# Side-chain substitutions in a minibinder for a DUF3828 protein

The target was a DUF3828 domain-containing protein from Enterobacteriaceae.

Target sequence: MKTSIIMSLLFSASAFAQPDMTASHEPQQAARHFNEWYIQQVTAGKFPITDSNEIDKYVTADSLNELRHAQDPRYADEEFYDADFFLKAQDTGEDWLQNVTVVSAEYDPVCTNVYIAFGKKEEHIIIDCMVRENGIWKVKSVARQLAIRPYESRK

Starting minibinder sequence: SVIVEEKLDGDRLRVDIYLDETHMALLQIRQKGDNILVTRKLFEKDENGEWEEVDEDGKYSGIWSVPVDEFDEDKLEEAIEDVIDLLEEVFGDN

Backbone model:
């Protein structure tokens, strides 16, 4: 009786006190890991969108389908990208490989946004729109921050 | 204290206008043919930290267009000012 009750209480407390499953899927960690991996691939001269299935771990299926569709010569006139979709740049910077920094994360009405700076000066800031796909945080889209400022009336 | 963030998201200019930590407007701007299409929505953060659209039967949301040759930086700033005025009207403490 007493031993059974004590074991039940300990099990219940442990089960509720320490569920770290969300920490292992934290969107900031997922976005940072993707960008580190992606920069390594591009720096090595690889094109992961078409050359690997590993990118499926990081990017939503719908977004990958669109990106792969855009690479097919049969559909080249329908979609066109002037810069790398994920990096929002034509080339990597010299110090980006060693300097991928999560600046902030913010939930907005569309998704969970993770702001990531490339380079030690943190002047190139992209915004990964992170969503959950089958319980896994993945990149849905990428935006480039153009400006953030206090509002100043011109009146 | 009002913060304006401008982002390029594909072919859309997205302008996020934060009145404060719990009230904001989302302005989306893209070219469609010879016109600039503008979409506005207002949001309030609920007690769980999740954004909820605030729209009194379509009173606060909006979709409109402006000819591309009439849309410039001044028109964008006017739109931002009008949205800020609306945010203060809807969510401001009076």
């Amino acid at each position: 009786m007493k031993t059974s009750i004590i074991m039940s209480l300990l099990f219940s407390a442990s089960a509720f006190a320490q569920p770290d499953m969300t920490a292992s899927h934290e969107p900031q960690q997922a976005a940072r890991h993707f960008n580190e991996w992606y920069i390594q691939q591009v720096t090595a001269g690889k094109f992961p969108i078409t050359d690997s299935n590993e990118i499926d771990k990081y990017v939503t299926a719908d977004s990958l389908n669109e990106l792969r569709h855009a690479q097919d010569p049969r559909y080249a006139d329908e979609e066109f990208y002037d810069a790398d979709f994920f990096l929002k740049a034509q080339d990597t910077g010299e110090d980006w490989l060693q300097n991928v920094t999560v600046v902030s994360a913010e939930y907005d009405p569309v998704c969970t946004n993770v702001y990531i700076a490339f380079g030690k000066k943190e002047e190139h800031i992209i915004i990964d729109c992170m969503v959950r796909e089958n319980g896994i945080w993945k990149v849905k889209s990428v935006a480039r921050q153009l400006a953030i400022r206090p509002y100043e009336s011109r009146k | 204290s009002v913060i304006v963030e401008e982002k390029l998201d594909g072919d859309r200019l997205r302008v996020d206008i934060y009145l404060d930590e719990t009230h904001m407007a989302l302005l989306q701007i893209r070219q469609k043919g010879d016109n600039i299409l503008v979409t506005r929505k207002l949001f309030e953060k609920d007690e769980n930290g999740e954004w909820e659209e605030v729209d009194e039967d379509g009173k606060y949301s909006g979709i409109w267009s402006v000819p591309v040759d009439e849309f410039d930086e001044d028109k964008l700033e006017e739109a931002i000012e009008d949205v800020i005025d609306l945010l203060e009207e809807v969510f401001g403490d009076n």

All structures and binding effects described here were computed, and none was measured experimentally.

## 1. V2Y

V2Y was expected to leave the strength of the complex about unchanged. In the binder's first strand, V2 formed a backbone hydrogen bond with target Y151 and packed against it. Y2 kept the bond but lost the packing, suggesting that the backbone mattered more here than the side chain. The starting design remained the current lead.

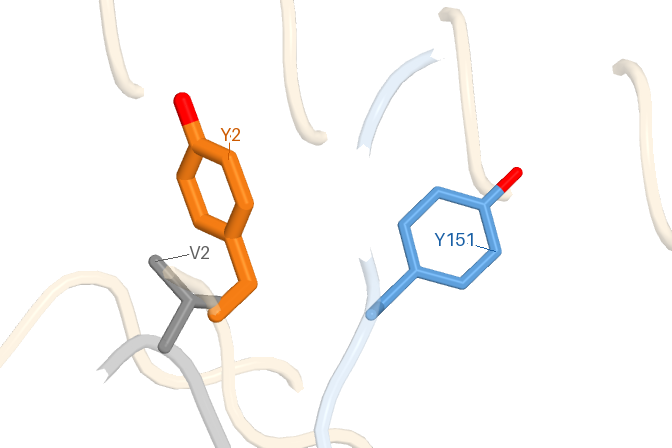
V2Y beside target Y151, with the old side chain in gray, the new one in orange and target residues in blue. These views use one predicted model apiece and draw its polar contacts as dashes; the description keeps to bonds found in a majority of the models.

## 2. I3H, E5V and K7R

The predicted effect of I3H, E5V and K7R together was strongly unfavorable for binding. All three lay in the first strand. I3 had packed against target I148 and P150, E5 had hydrogen-bonded to target Y115 and Q145, and K7 had bonded to Y115 while resting on target I127. The variant could not be placed reliably on the target. Valine cannot make glutamate's side-chain hydrogen bonds, but no single substitution could be blamed, and none was kept.

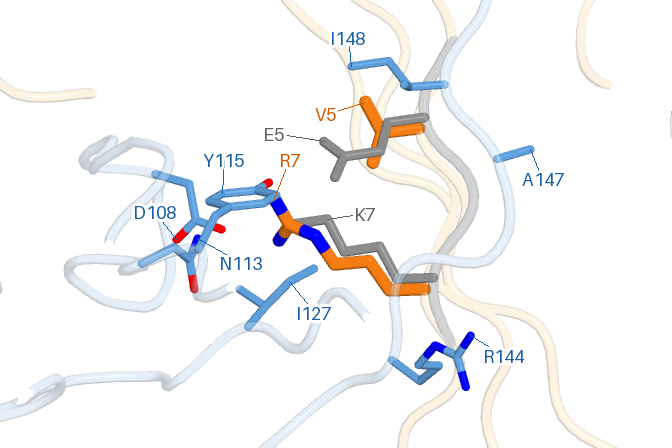
K7R and E5V, overlaid on the earlier pose, near target D108, Y115, I127 and I148.

## 3. E81R

E81R was predicted to reduce affinity. E81, in the binder's helix, had hydrogen-bonded to target Y151 and packed against it. With arginine, the binding arrangement became uncertain. One possible cause was the positive charge brought toward target R154 and K155. The current lead kept E81.

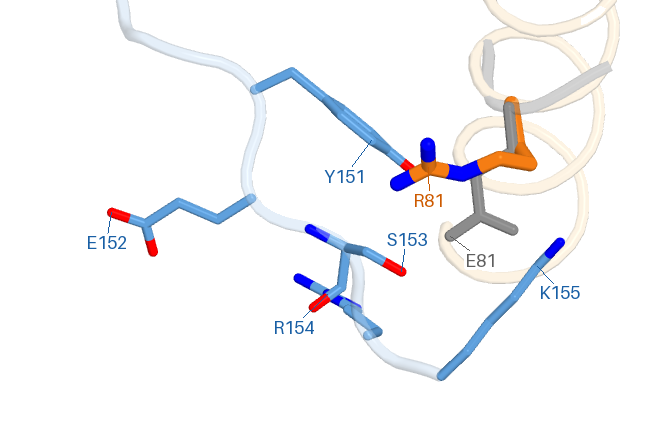
E81R, overlaid on the earlier pose, near target Y151, R154 and K155.

## 4. R14N

After R14N, the binder was predicted to hold the target far more loosely than the current lead did. R14, in the second strand, had formed a salt bridge with target D108. Asparagine is shorter and uncharged, and the variant had no dependable pose. The bridge was probably an important anchor, and R14 was retained.

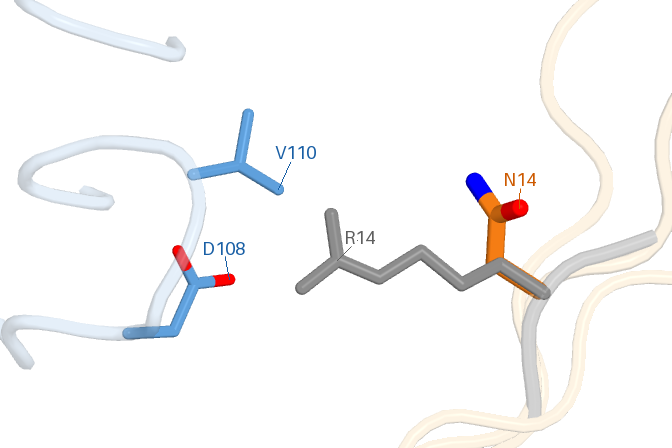
R14N, overlaid on the earlier pose, beside target D108 and V110.

## 5. F43T

Given F43T, the model expected diminished binding. F43, in the fourth strand, had packed against P109 in a target loop. Aromatic rings offer proline a broad nonpolar face, which the small, polar threonine cannot supply. That loss may explain why no convincing complex emerged. The substitution was dropped.

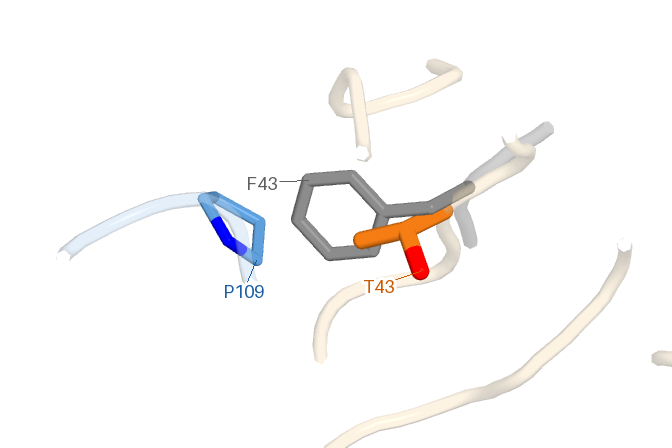
F43T beside target P109.

## 6. K7Y

K7Y was expected to weaken the complex greatly. The slender lysine had lain against target I127 and hydrogen-bonded to target Y115, whereas the tyrosine variant found no reliable position. A rigid ring may have fitted poorly here, and removing a positive charge near the acidic target residues E106 and D108 may also have been costly. K7 stayed.

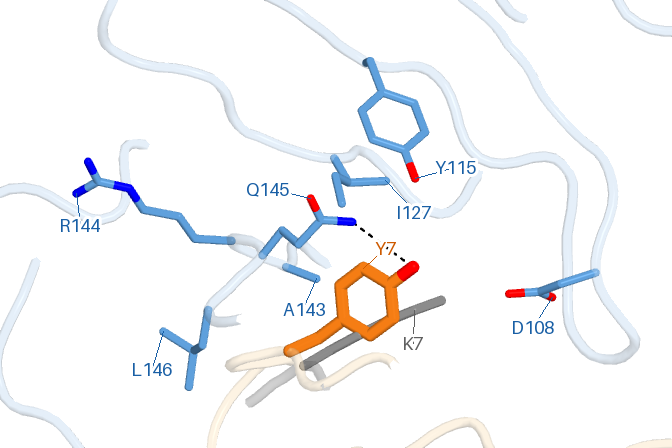
K7Y among target D108, Y115, I127 and Q145.

## 7. E50R

The computed effect of E50R was favorable for binding. In the fifth strand, both the old glutamate and the new arginine packed against target Y107. Elsewhere, binder I3 gained contact with target R149, and binder D16 no longer sat close to the like-charged target D108. Some packing was lost, between binder M24 and target P109 and between binder W51 and target D108.

The contacts at position 50 did not explain the gain, although a positive charge plausibly suited a target strand bearing E106 and D108. This variant became the current lead.

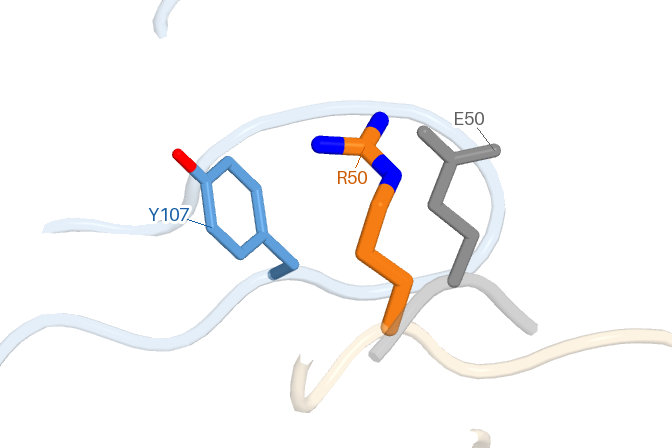
E50R beside target Y107.

## 8. E81D

E81D was predicted to be roughly neutral for affinity. The shorter aspartate preserved the negative charge and the hydrogen bond to target Y151, but not the packing against it. Beside the E81R result, this suggested that the helix position tolerated a change in length better than a reversal of charge. The current lead was unchanged.

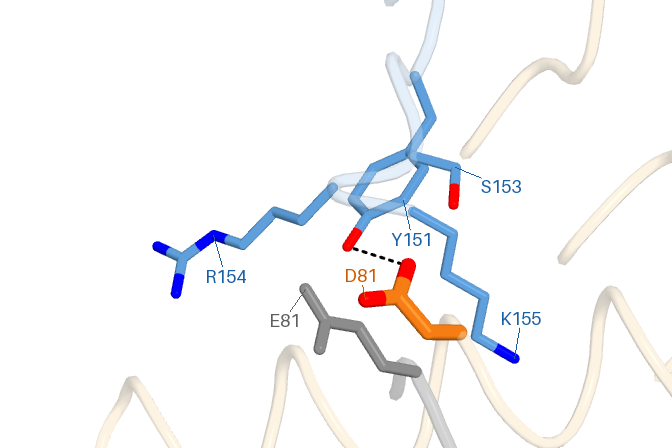
E81D near target Y151, S153, R154 and K155.

## 9. K7L, D11L and D85E

With K7L, D11L and D85E, the binder's modelled grip was far looser than that of the current lead. D11, in a loop, had only grazed target Y81, and D85, in the helix, had no consistent partner. Leucine at position 7 removed the charged group that had bonded to target Y115. No trustworthy pose was obtained. The earlier K7Y result made K7L a reasonable suspect, though its effect was not isolated. All three were discarded.

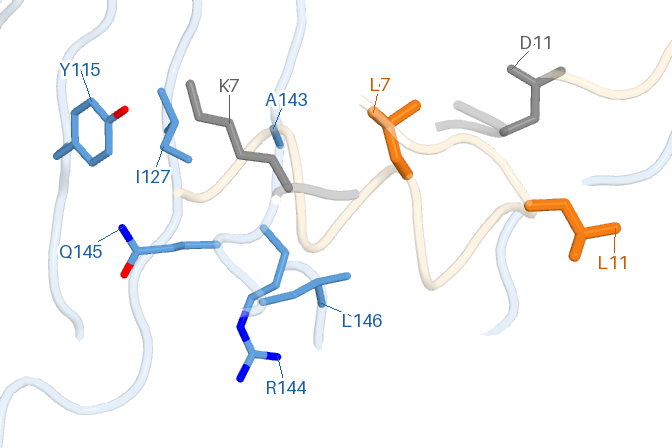
K7L and D11L, overlaid on the earlier pose, near target Y115, I127, A143 and R144.

## 10. E6D

For E6D, the model anticipated poorer binding. Like E6, the new first-strand aspartate formed backbone hydrogen bonds with target L146 and A147 and a salt bridge with target R149, so the contacts did not account for the decline. Aspartate generally favors β-strands less than glutamate does, which may have contributed. E6 was retained.

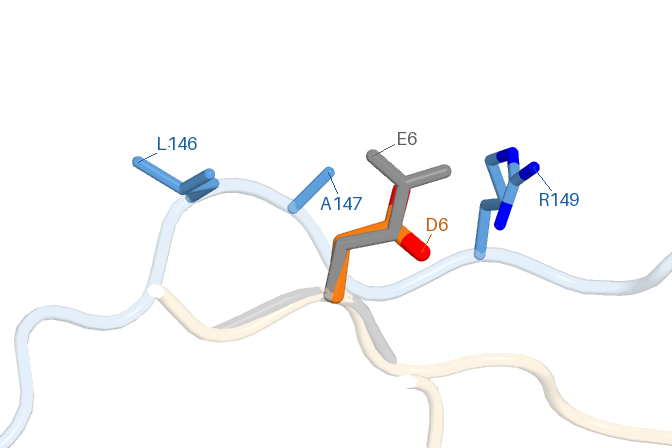
E6D beside target L146, A147 and R149.

## 11. V4P

V4P was expected to weaken the complex. V4 had paired through its backbone with target R149 and packed against R149 and Y151. The variant adopted a different pose, in which P4 merely brushed target F80 and Y81. Proline lacks an amide hydrogen and restricts the backbone, so it probably disrupted the pairing of binder and target strands. It was not carried forward.

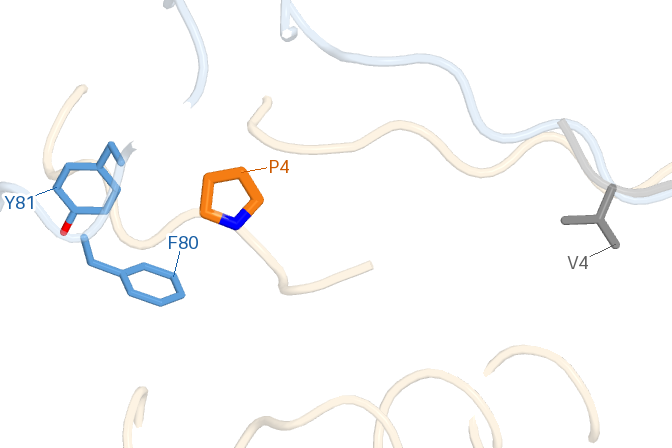
V4P near target F80 and Y81, with the old binder overlaid on the new pose.

## 12. E6I, K7Y and K41R

The combination of E6I, K7Y and K41R was computed to be highly unfavorable for binding, and its placement on the target was uncertain. Isoleucine could not replace the salt bridge from E6 to target R149, and tyrosine again displaced the lysine beside target Y115 and I127. K41, in the fourth strand, had made no lasting target contact. Because K7Y alone had caused a large predicted loss, the result said little about the other two substitutions. The current lead stood.

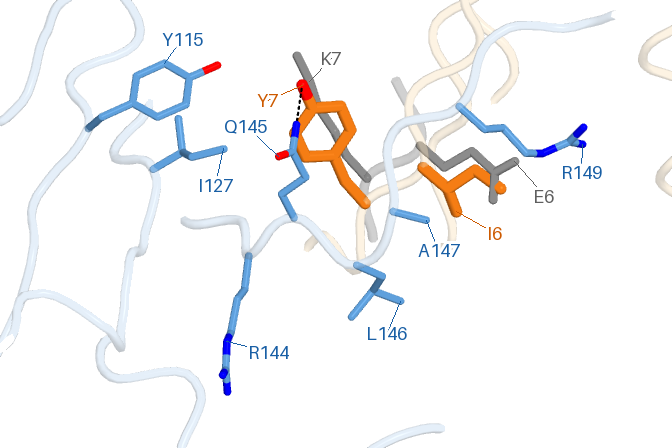
K7Y and E6I near target Y115, I127, L146, A147 and R149.

## 13. V4E, L8E and G10D

V4E, L8E and G10D together were predicted to reduce affinity sharply, and they yielded no well-defined complex. V4 had packed against target R149 and Y151, while L8 had packed against target L146 and paired with the backbone of target R144. G10, in a loop, had only skimmed target Y81, K88 and V142. Charging two nonpolar strand positions probably spoiled their packing, and replacing glycine may have strained the loop. These effects could not be separated, and the set was dropped.

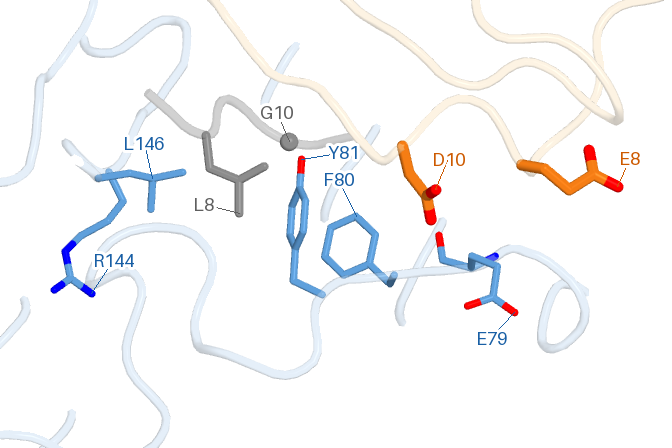
L8E and G10D, overlaid on the earlier pose, near target E79, Y81, R144 and L146.

## 14. E5I

After E5I, the binder was predicted to hold the target less tightly than the current lead did. E5 had hydrogen-bonded to target Y115 and Q145 and packed against Y115 and I148, whereas I5 made no stable contact. The pose shifted, binder I3 lost its packing on target I148 and R149, and binder K7 lost its bond to Y115. Position 5 seemed to need a long side chain with a polar tip, and isoleucine was not adopted.

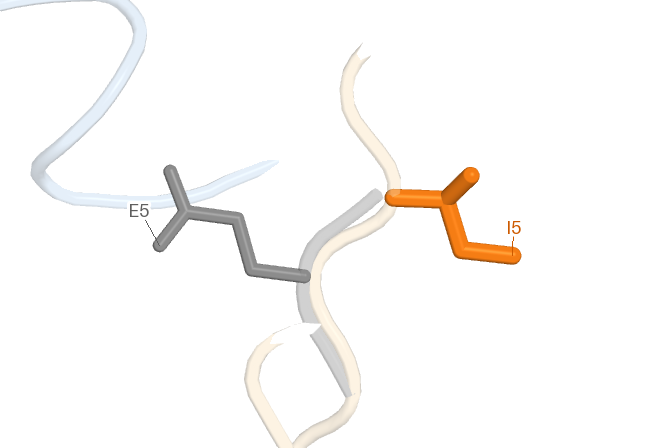
E5I, with the old binder overlaid on the new pose and no target residue close enough to draw.

## 15. D16T

Given D16T, the model expected greatly improved binding. D16, in the second strand, had no steady contact in the current lead, although it had lain near target D108 in the starting design. T16 touched D108 only lightly. Binder R14 gained packing on target V110 and a hydrogen bond to target N113, and binder D9 bonded to target S141. Meanwhile, the binder's I3, K7 and R50 lost contacts with target R149, Y115 and Y107, respectively.

Threonine suits β-strands, and removing a negative charge probably let this strand settle against the target's acidic patch. The variant, now carrying E50R and D16T, became the current lead.

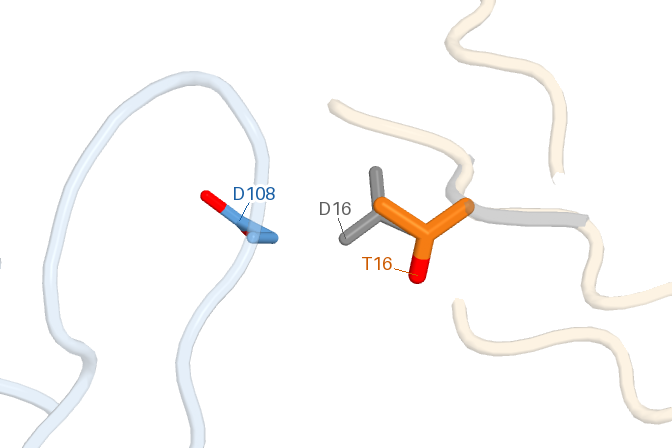
D16T beside target D108, with the old binder overlaid on the new pose.

## 16. E5R, G49K and E81F

Together, E5R, G49K and E81F were expected to strengthen the complex. E5 had sat near the like-charged target E106. R5 instead formed a salt bridge with it, keeping the hydrogen bond to target Y115 and the packing on I148 but losing the side-chain bond to Q145. In the fifth strand, K49 barely reached target Y107, as had glycine. In the helix, F81 kept the packing on target Y151 and added contact with R154. Binder T16 also gained a hydrogen bond to E106, although binder I3 lost contact with I148.

The charge reversal and the aromatic packing were both plausible contributors, but neither was tested alone. All three substitutions were kept.

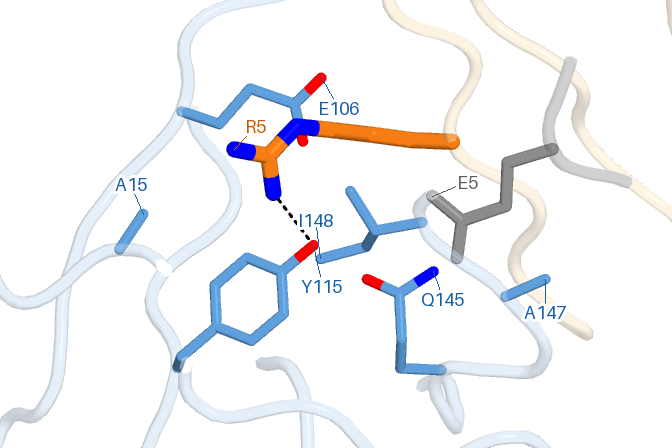
E5R among target E106, Y115, Q145 and I148.

## The final design

The last variant was the best overall, with far stronger predicted binding than the starting design and a confidently modelled interface. It carried E5R, D16T, G49K, E50R and E81F.

Final sequence: SVIVREKLDGDRLRVTIYLDETHMALLQIRQKGDNILVTRKLFEKDENKRWEEVDEDGKYSGIWSVPVDEFDEDKLEEAIFDVIDLLEEVFGDN

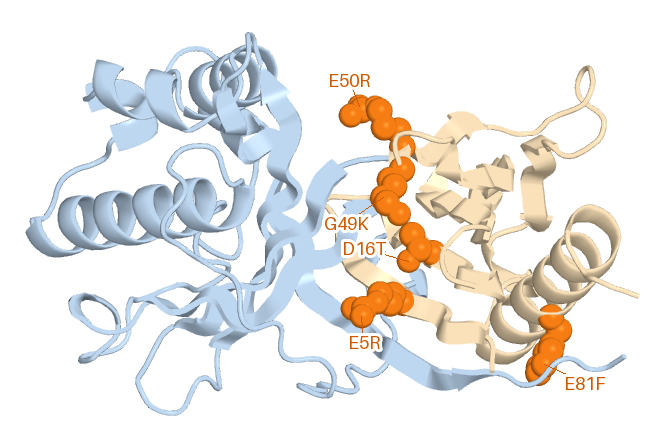
The final complex, with the target in pale blue, the binder in pale orange and side chains that differ from the start as orange spheres.

## What the predictions favor against this target

The predictions favored an unbroken binder strand, with positions 2, 4, 6 and 8 pairing along target residues R144 to Y151. Valine at 4 and leucine at 8 supplied nonpolar packing, and glutamate was preferred to aspartate at 6, opposite target R149. Position 2 was more tolerant.

Around target E106 and D108, the model favored positive or neutral polar binder residues. In the final complex, R5 and K7 formed salt bridges with E106, R14 bridged to D108, and T16 and Y18 hydrogen-bonded to E106. Arginine was also preferred to glutamate at binder position 50. Target P109 was covered by the binder's large nonpolar M24, F43 and W51.

On the helix, binder I80, F81 and I84 packed against target Y151, while binder D82, D85 and E89 met the basic target residues R154 and K155, although these salt bridges were never tested individually.

The predictions argued against proline in the pairing strand, a branched nonpolar residue at 5, an acid at 16, a small polar residue at 43 and arginine at 81. The largest predicted losses from single substitutions came from replacing K7 or R14.